# Reading an antibody interface with a DUF5666 protein, mutation by mutation

The target is a DUF5666 domain-containing protein from Alcaligenaceae: MRALLLALCLSVSSLWACAQPAPQAGDVITLEGRIVLKGNEPFVVAVLESGDRQWDLRGLTRQQMQDLQSRTVTVTGTVARPAGEAGGGMPAQLQVQSIR

The starting antibody Fv, with heavy (HC) and light (LC) chains each numbered sequentially: VH: QVQLVESGGGVVRPGRSLRLSCAASGFTFSIHGMNWVRQAPGKGLEWVAYIRFNGNKKYYRDSVKGRFTISRDDSKNTLYLQMNSLRTEDTAVYYCARTGHEEIDGYQLNIGMDVWGLGTTVTVSS VL: DIVMTQSPLSLSVTPGEPASISCRSSQSLLYEMGINFLDWYLQKPGHSPQLLIYLASKRASGVPDRFSGSGSGTEYTLKISRVEAEDVGVYYCMQDLQAPHTFGQGTKLEIK

In silico complex, binder last:
């Protein structure tokens, strides 16, 4: 289903951008990106930089943050919060199910 | 059995240096931020320095900044405080303290200093 | 720097009676996610400090439930519902919001 949709969008690049639906809360998605630790003490926030988008990762243990920081990973998770309107809102959040 | 043991205190003249060590055992050292806290004789507690669990951020009280350096060696489970250009007002018992952490609302949060060593005494006098 | 002011600086309590210690900060310690970054420590005579309360109201492991913390923003309170002899020592509040982290002056609790 998604592979066929992607093939159609690649044929017409302007329609590709319009045809790809934005992730919605509750969707299970897979993203590839670099994990960066942000926030100042007392907070530590893991952020997945995937393409030109950023996702706050929820549910990582402190040990996972230590092991995965600065690494490129593949994350599967549930959208907890989609990206906010106009870019000035709250960041997108992904509840992590697995990382590889 | 969670434990922190400080060492390296002593009596020195002003302008000299000391290096304090804090040996950690009984817990995963590499996932905890670490602190030095001092207490001058008959006085209250005074926070000195903190190092983040991954070592990428260090913080100091203003009166020691540029003179003291906090560092950690996770392979040896050891925290250090290099104290240069010591002054009489640096005279204190120096405690090593571990920062706890909890997950709150899916995020990792530092909490309080939940494990303390017994302290090591530094005396700076002419 | 965030200044932490405790009151009283000393108090004398009959065993079995309640005690209350106040801590005021020069800036709000309430930050993102509705969290108040205020800790309480006890230093018993001849001992290292020990954590009692973190995040204003959460008891540290092993701390009896007669200890409770409350407050928000710039005003915080530690309460002991029934003081016992083992509760003697100096109580410190500390802000854990931003460096340099700062303690209050301490409150000495004595039995009498």
């Amino acid at each position: 289903m998604r592979a066929l949709l992607l093939a159609l969008c690649l044929s017409v690049s302007s329609l590709w951008a319009c045809a790809q639906p934005a992730p919605q809360a509750g969707d299970v998605i897979t993203l590839e990106g670099r994990i960066v630790l942000k926030g100042n003490e007392p907070f530590v926030v893991a952020v997945l930089e995937s393409g030109d988008r950023q996702w706050d990762l929820r549910g990582l243990t402190r040990q996972q943050m230590q092991d995965l920081q600065s690494r490129t990973v593949t994350v599967t998770g549930t959208v907890a919060r989609p990206a906010g309107e106009a870019g000035g809102g709250m960041p997108a959040q992904l509840q992590v199910q697995s990382i590889r | 059995q969670v434990q922190l043991v400080e060492s390296g205190g002593g009596v020195v003249r002003p302008g000299r240096s000391l290096r304090l060590s804090c040996a950690a055992s009984g817990f995963t050292f590499s996932i905890h931020g670490m602190n030095w806290v001092r207490q001058a004789p008959g006085k209250g507690l005074e926070w000195v320095a903190y190092i983040r669990f991954n070592g990428n951020k260090k913080y100091y009280r203003d009166s020691v900044k540029g003179r003291f350096t906090i560092s950690r060696d996770d392979s040896k489970n050891t925290l250090y405080l290099q104290m240069n250009s010591l002054r009489t007002e640096d005279t204190a018992v120096y405690y090593c303290a571990r920062t706890g952490h909890e997950e709150i609302d899916g995020y990792q949060l530092n909490i309080g200093m939940d494990v303390w060593g017994l302290g090591t005494t530094v005396t700076v006098s002419s | 720097d965030i200044v932490m002011t405790q009151s009283p600086l000393s108090l004398s309590v009959t065993p079995g009676e309640p005690a209350s210690i106040s801590c005021r900060s020069s800036q709000s310690l309430l930050y993102e996610m509705g969290i108040n970054f205020l800790d309480w420590y006890l230093q018993k005579p001849g001992h290292s400090p020990q954590l009692l309360i973190y995040l204003a109201s959460k008891r540290a492991s092993g701390v009896p439930d007669r200890f409770s913390g409350s407050g928000s923003g710039t005003e915080y309170t530690l309460k002991i519902s029934r003081v016992e002899a083992e509760d003697v020592g100096v109580y410190y509040c500390m802000q854990d919001l931003q460096a340099p982290h700062t303690f209050g002056q301490g409150t000495k609790l004595e039995i009498k």

Every structure and binding effect here is a computational prediction, and none has been measured.

## Round 1

What happens with aspartate in place of HC Asn110 and histidine in place of LC Tyr31?

Result: The pair is predicted to improve binding and becomes the current lead. HC Asn110 hydrogen-bonds to target Glu41 and Arg62. Aspartate trades those bonds for a salt bridge to Arg62, keeping a backbone bond to target Pro42. LC His31 rests against target Phe43, as tyrosine does. The charge pairing plausibly helps, but the two mutations' effects cannot be separated.

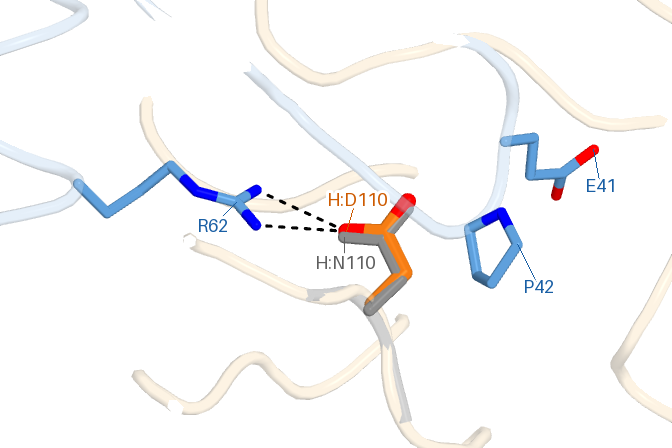
Aspartate (orange) in place of HC Asn110 (gray), with target Glu41, Pro42 and Arg62 (blue). Dashes in these pictures mark polar contacts in a single prediction; the text counts only contacts that most of the models share.

## Round 2

Does leucine in place of LC Ile35, in CDR-L1, matter?

Result: Computed binding goes up, and the mutation joins the current lead. Neither side chain steadily touches the target. Elsewhere, hydrogen bonds appear, including one from HC Tyr50 to target Glu41, while others vanish. The contacts offer no direct explanation.

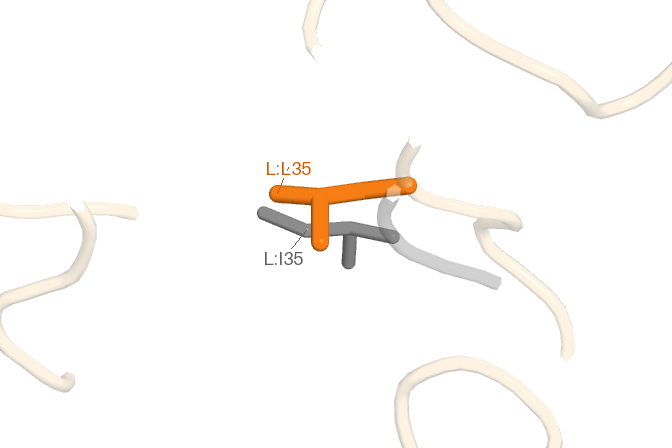
Leucine in place of LC Ile35, with no target residue near enough to show.

## Round 3

How does threonine fare in place of HC His101, in CDR-H3?

Result: The modelled interaction gets weaker, so histidine stays. Both residues lie against target Arg62, but the smaller threonine may support the loop less well: HC Asp105 loses its salt bridge to target Arg58.

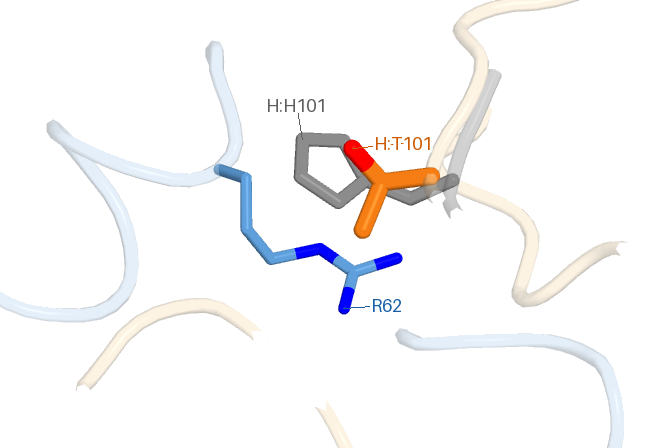
Threonine in place of HC His101, beside target Arg62.

## Round 4

What about alanine in place of HC Leu109, with glycine in place of LC Asp96?

Result: Predicted binding is about the same, and neither mutation is kept. Alanine still reaches target Phe43, while LC position 96 only grazes target Pro42 either way. Neither larger side chain appears essential.

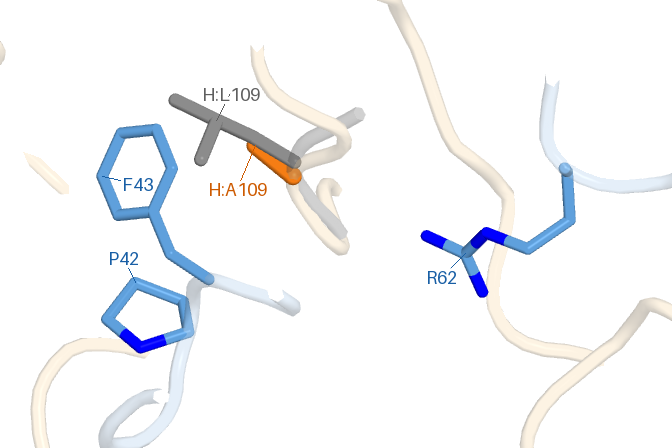
Alanine in place of HC Leu109, with target Pro42, Phe43 and Arg62.

## Round 5

What follows from glutamine in place of HC Phe53 and aspartate in place of HC Gly106?

Result: The pair is predicted to impair binding severely and is dropped. In the current lead, HC Phe53 nestles against target Leu37, Arg62, Met65 and Gln66, and HC Gly106 bonds backbone to backbone with target Gly59. Losing the ring or crowding that backbone could be costly, but the variant cannot be placed reliably on the target, so its contacts are unknown.

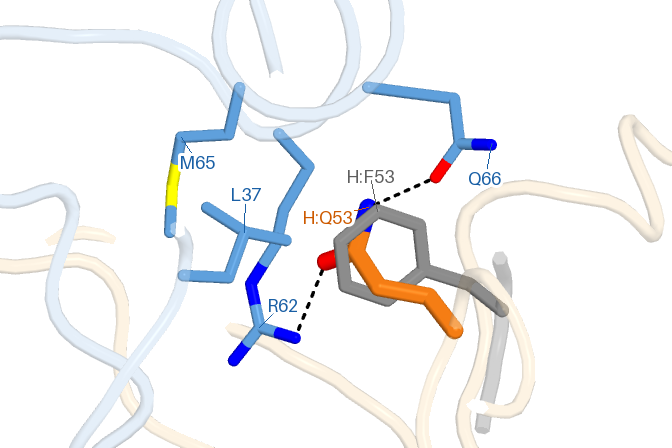
Glutamine in place of HC Phe53, with target Leu37, Arg62, Met65 and Gln66.

## Round 6

How does the design respond to tryptophan in place of HC Asp105 and asparagine in place of HC Asp110?

Result: Computed binding goes down sharply, and both aspartates stay. Their salt bridges to target Arg58 and Arg62, respectively, disappear, although both arginines still receive hydrogen-bonding partners. This suggests that neutral groups substitute poorly for charge at one or both sites.

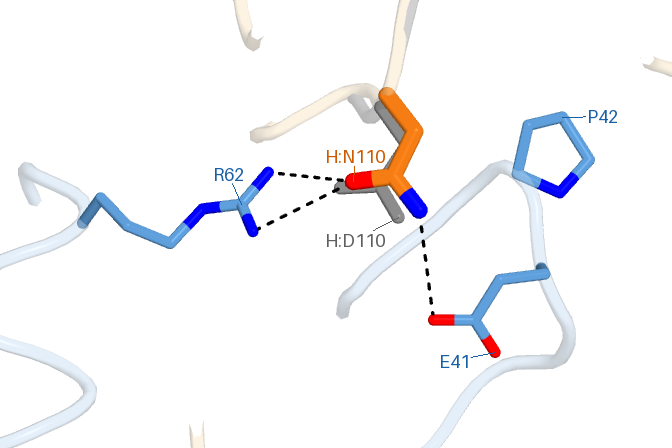
Asparagine in place of HC Asp110, with target Glu41, Pro42 and Arg62.

## Round 7

What do glutamate in place of HC Asp105 and tyrosine in place of LC Phe37 do?

Result: This variant is predicted to bind far more weakly and is set aside. Glutamate keeps the charge but is one carbon longer, and it loses both the salt bridge and the backbone bond to target Arg58. Tyrosine keeps contact with target Pro42 but loses Phe43. Even conservative mutations can apparently upset the fit.

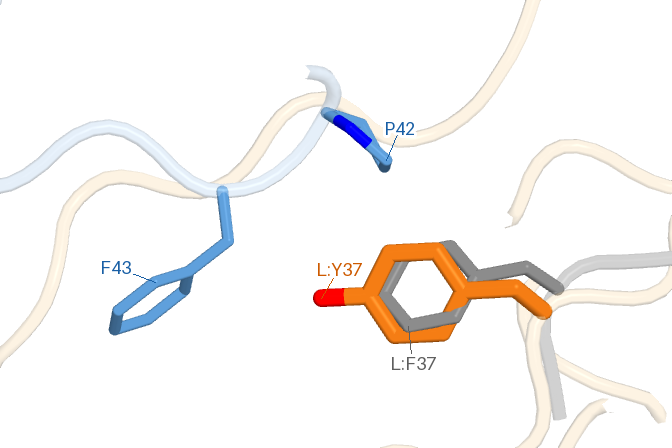
Tyrosine in place of LC Phe37, with target Pro42 and Phe43.

## Round 8

What comes of phenylalanine in place of HC Tyr59 and valine in place of HC Tyr107?

Result: The modelled interaction gets much weaker, so both tyrosines remain. Without its hydroxyl, HC position 59 loses hydrogen bonds to target Asn40 and Glu41. Valine touches target Phe43 but gives up tyrosine's packing against Val45 and Arg58 and its bond to Gln93. Either loss could be responsible.

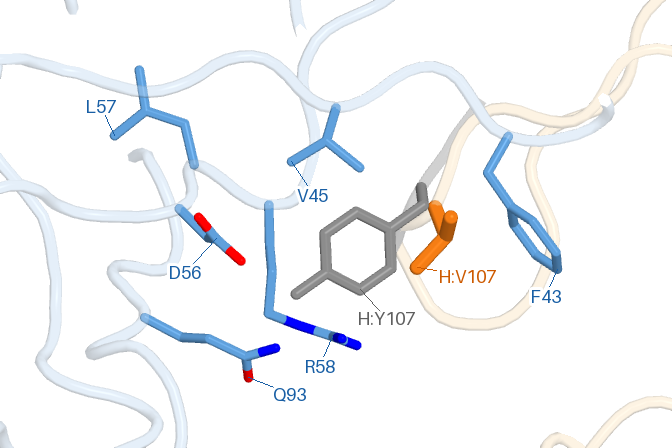
Valine in place of HC Tyr107, with target residues including Phe43, Val45, Arg58 and Gln93.

## Round 9

What does alanine in place of HC Leu109 do alone?

Result: Computed binding holds roughly level, and the current lead keeps leucine. As in round 4, either residue touches target Phe43, so leucine's extra carbons seem to add little.

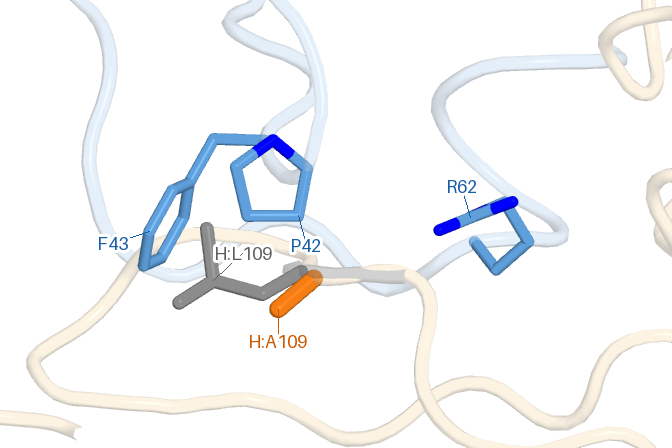
Alanine in place of HC Leu109, near target Pro42, Phe43 and Arg62.

## Round 10

How do glutamate in place of HC Ile31 and arginine in place of HC Tyr50 fare?

Result: Together they are predicted to impair binding greatly, and neither is kept. Glutamate still lies against target Arg62 and Gln63. Arginine replaces tyrosine's hydrogen bond and packing at target Glu41 with a salt bridge, but HC Arg52 loses its own bridge there. The two arginines may compete for one partner.

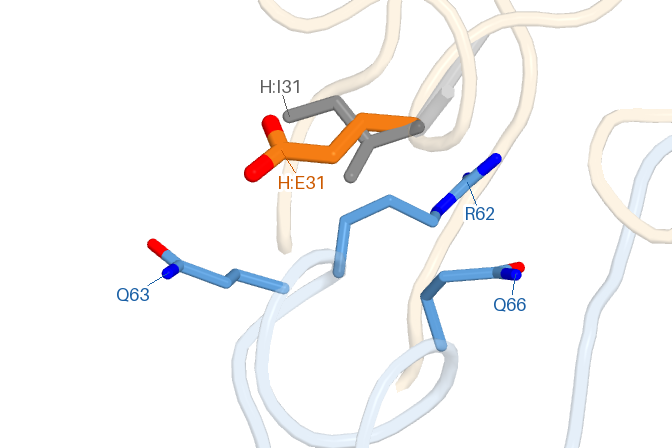
Glutamate in place of HC Ile31, with target Arg62, Gln63 and Gln66.

## Round 11

What happens with aspartate in place of HC Gln108 and glutamine in place of HC Asp110?

Result: Computed binding goes down, leaving the current lead unchanged. HC Asp108 gains hydrogen bonds with target Arg62 but loses glutamine's contacts with Leu60, Thr61 and Met65. HC Gln110 loses the bridge to target Arg62 and the backbone bond to Pro42. Moving the charge along the loop does not recreate its salt bridge.

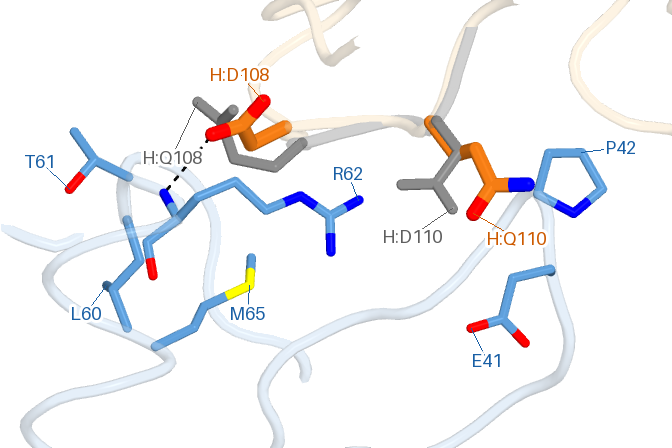
Aspartate in place of HC Gln108 and glutamine in place of HC Asp110, with target Glu41, Pro42, Leu60, Thr61, Arg62 and Met65.

## Round 12

What is the effect of tyrosine in place of HC Gln108?

Result: The design is predicted to bind much more weakly, so tyrosine is dropped. The ring touches target Leu60, Thr61 and Arg62, but glutamine's bond to the Leu60 backbone and its contact with Met65 are gone. Tyrosine may be too bulky to settle here.

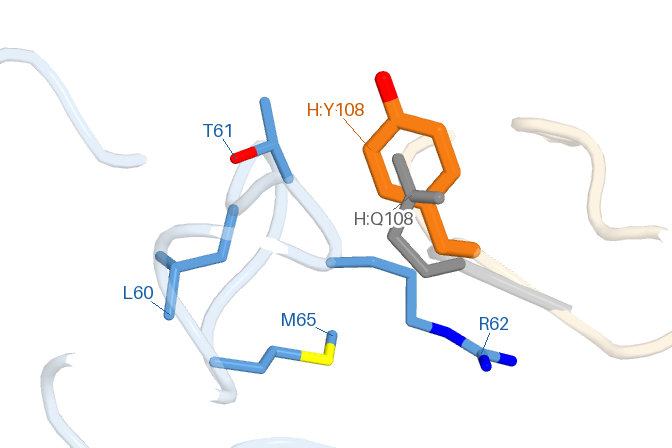
Tyrosine in place of HC Gln108, with target Leu60, Thr61, Arg62 and Met65.

## Round 13

What about methionine in place of HC Ile31, with alanine in place of HC Gly106?

Result: The modelled interaction gets weaker, and the current lead stands. Methionine preserves the contacts with target Arg62 and Gln63, while alanine keeps the bond to target Gly59 and adds contact with Arg58. HC Ser30 loses its backbone bond to target Gln66, but otherwise the contacts explain little.

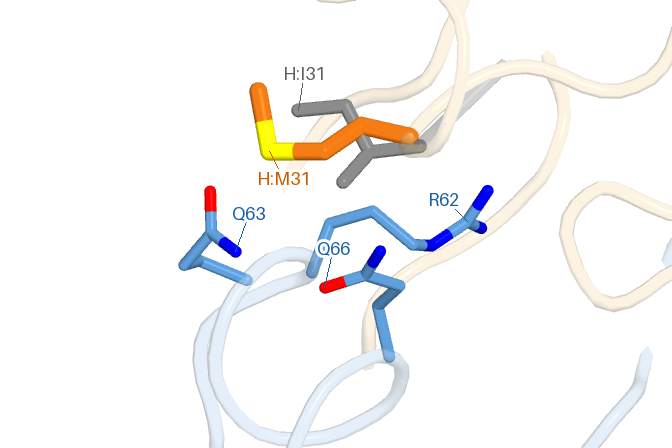
Methionine in place of HC Ile31, with target Arg62, Gln63 and Gln66.

## Round 14

Does serine in place of HC Lys57, in CDR-H2, make a difference?

Result: Computed binding goes down steeply, so lysine stays. Lysine hydrogen-bonds to target Asn40, whereas serine, probably too short, makes no lasting contact. HC Ser30, Ile31 and Arg52 also lose contacts, so the cost may extend beyond that bond.

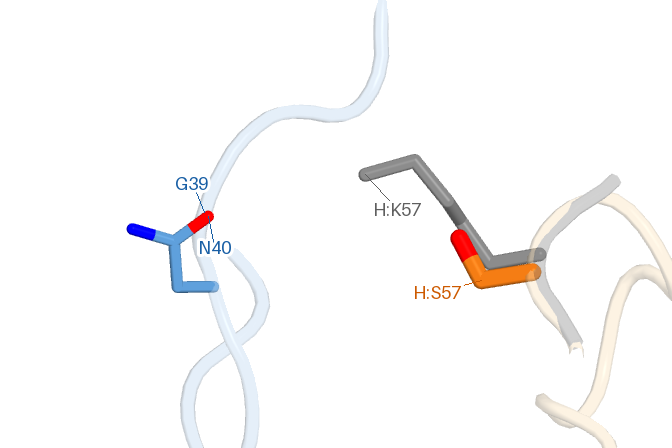
Serine in place of HC Lys57, with target Gly39 and Asn40.

## Round 15

How does arginine fare in place of HC Ile31, in CDR-H1?

Result: It is predicted to impair binding heavily and is not kept. Arginine retains isoleucine's contacts and adds a hydrogen bond to target Gln63, while HC Ser30 loses its bond to target Gln66. That loss also accompanies glutamate and methionine here, hinting that longer side chains disturb the loop. Positive charge beside target Arg62 may add a penalty.

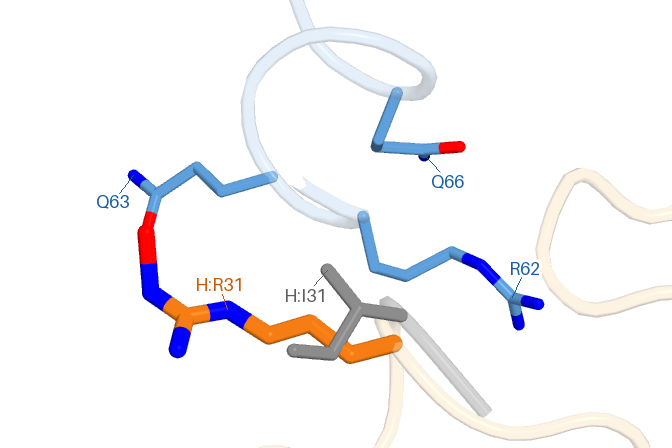
Arginine in place of HC Ile31, with target Arg62, Gln63 and Gln66.

## Round 16

What follows from histidine in place of HC Tyr59 and glycine in place of HC Asp110?

Result: The modelled interaction gets far weaker, and both mutations are discarded. Histidine only brushes target Glu41, losing tyrosine's bonds to it and Asn40. Glycine keeps the backbone bond to target Pro42 but has no side chain to pair with Arg62. Both losses may contribute.

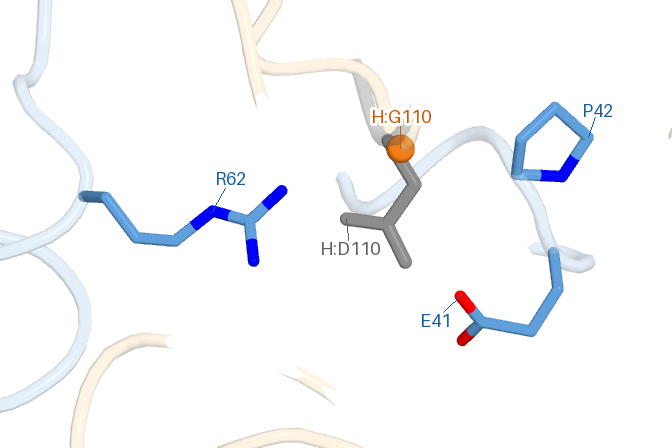
Glycine in place of HC Asp110, with target Glu41, Pro42 and Arg62.

## Round 17

What do valine in place of HC Gln108 and tyrosine in place of LC His101 do?

Result: This variant is predicted to bind more tightly and becomes the current lead. Valine gives up the bond to target Leu60 but stays against Thr61, Arg62 and Met65. Aspartate and tyrosine here both lose Met65, so a compact nonpolar group may suit this patch. LC Tyr101 grazes target Glu41, where histidine has no steady contact. Either mutation could supply the gain.

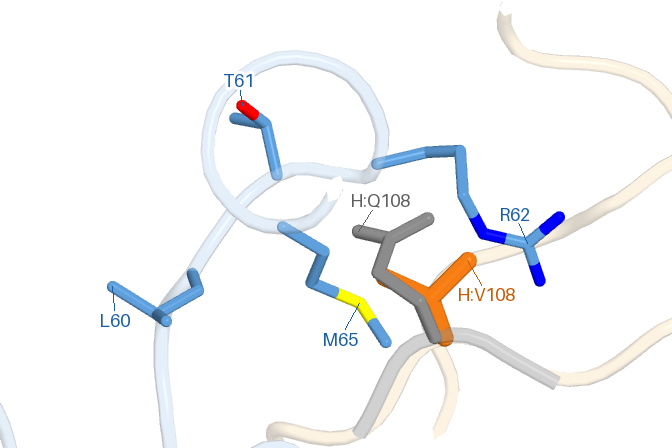
Valine in place of HC Gln108, with target Leu60, Thr61, Arg62 and Met65.

## What the predictions favor

The best design comes from round 17 and is predicted to bind far more tightly than the start, with a confidently modelled interface. It carries HC Val108 and Asp110, plus LC His31, Leu35 and Tyr101.

Its sequence: VH: QVQLVESGGGVVRPGRSLRLSCAASGFTFSIHGMNWVRQAPGKGLEWVAYIRFNGNKKYYRDSVKGRFTISRDDSKNTLYLQMNSLRTEDTAVYYCARTGHEEIDGYVLDIGMDVWGLGTTVTVSS VL: DIVMTQSPLSLSVTPGEPASISCRSSQSLLHEMGLNFLDWYLQKPGHSPQLLIYLASKRASGVPDRFSGSGSGTEYTLKISRVEAEDVGVYYCMQDLQAPYTFGQGTKLEIK

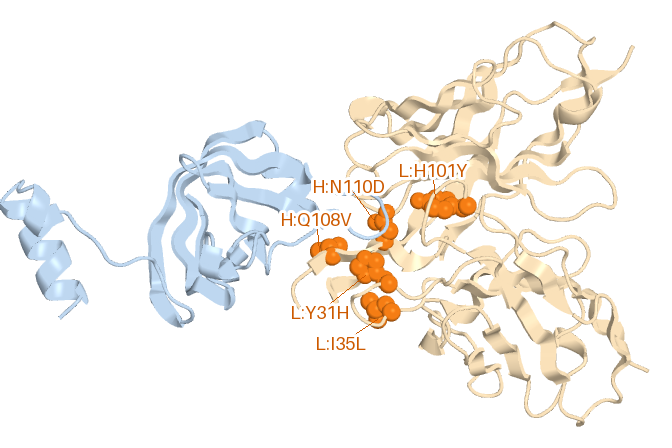
The final complex, with the target pale blue, the binder pale orange and side chains that differ from the start as orange spheres.

Around target Arg58 and Arg62, the predictions favor short acidic partners, HC Asp105 and Asp110, alongside close packing. HC Ile31, Phe53, His101 and Val108 surround Arg62, with branched nonpolar residues at 31 and 108 and rings at 53 and 101. HC Gly106 meets the target backbone, and HC Tyr107 combines packing with a bond to target Gln93.

Along the target loop from Gly39 to Phe43, they favor hydrogen-bonding side chains with reach: HC Tyr50, Arg52 and Tyr59. HC Lys57 is also preferred to serine, although its bond to target Asn40 is absent from the final model. LC His31, Met33 and Phe37 cover target Pro42 and Phe43, where HC position 109 tolerates leucine or alanine.

The predictions disfavor removing or relocating the salt bridges, stripping the HC tyrosines of their hydrogen bonds, lengthening HC residue 31, or placing a large ring at HC position 108. Several of these preferences rest on paired mutations, so they are less certain than those tested singly.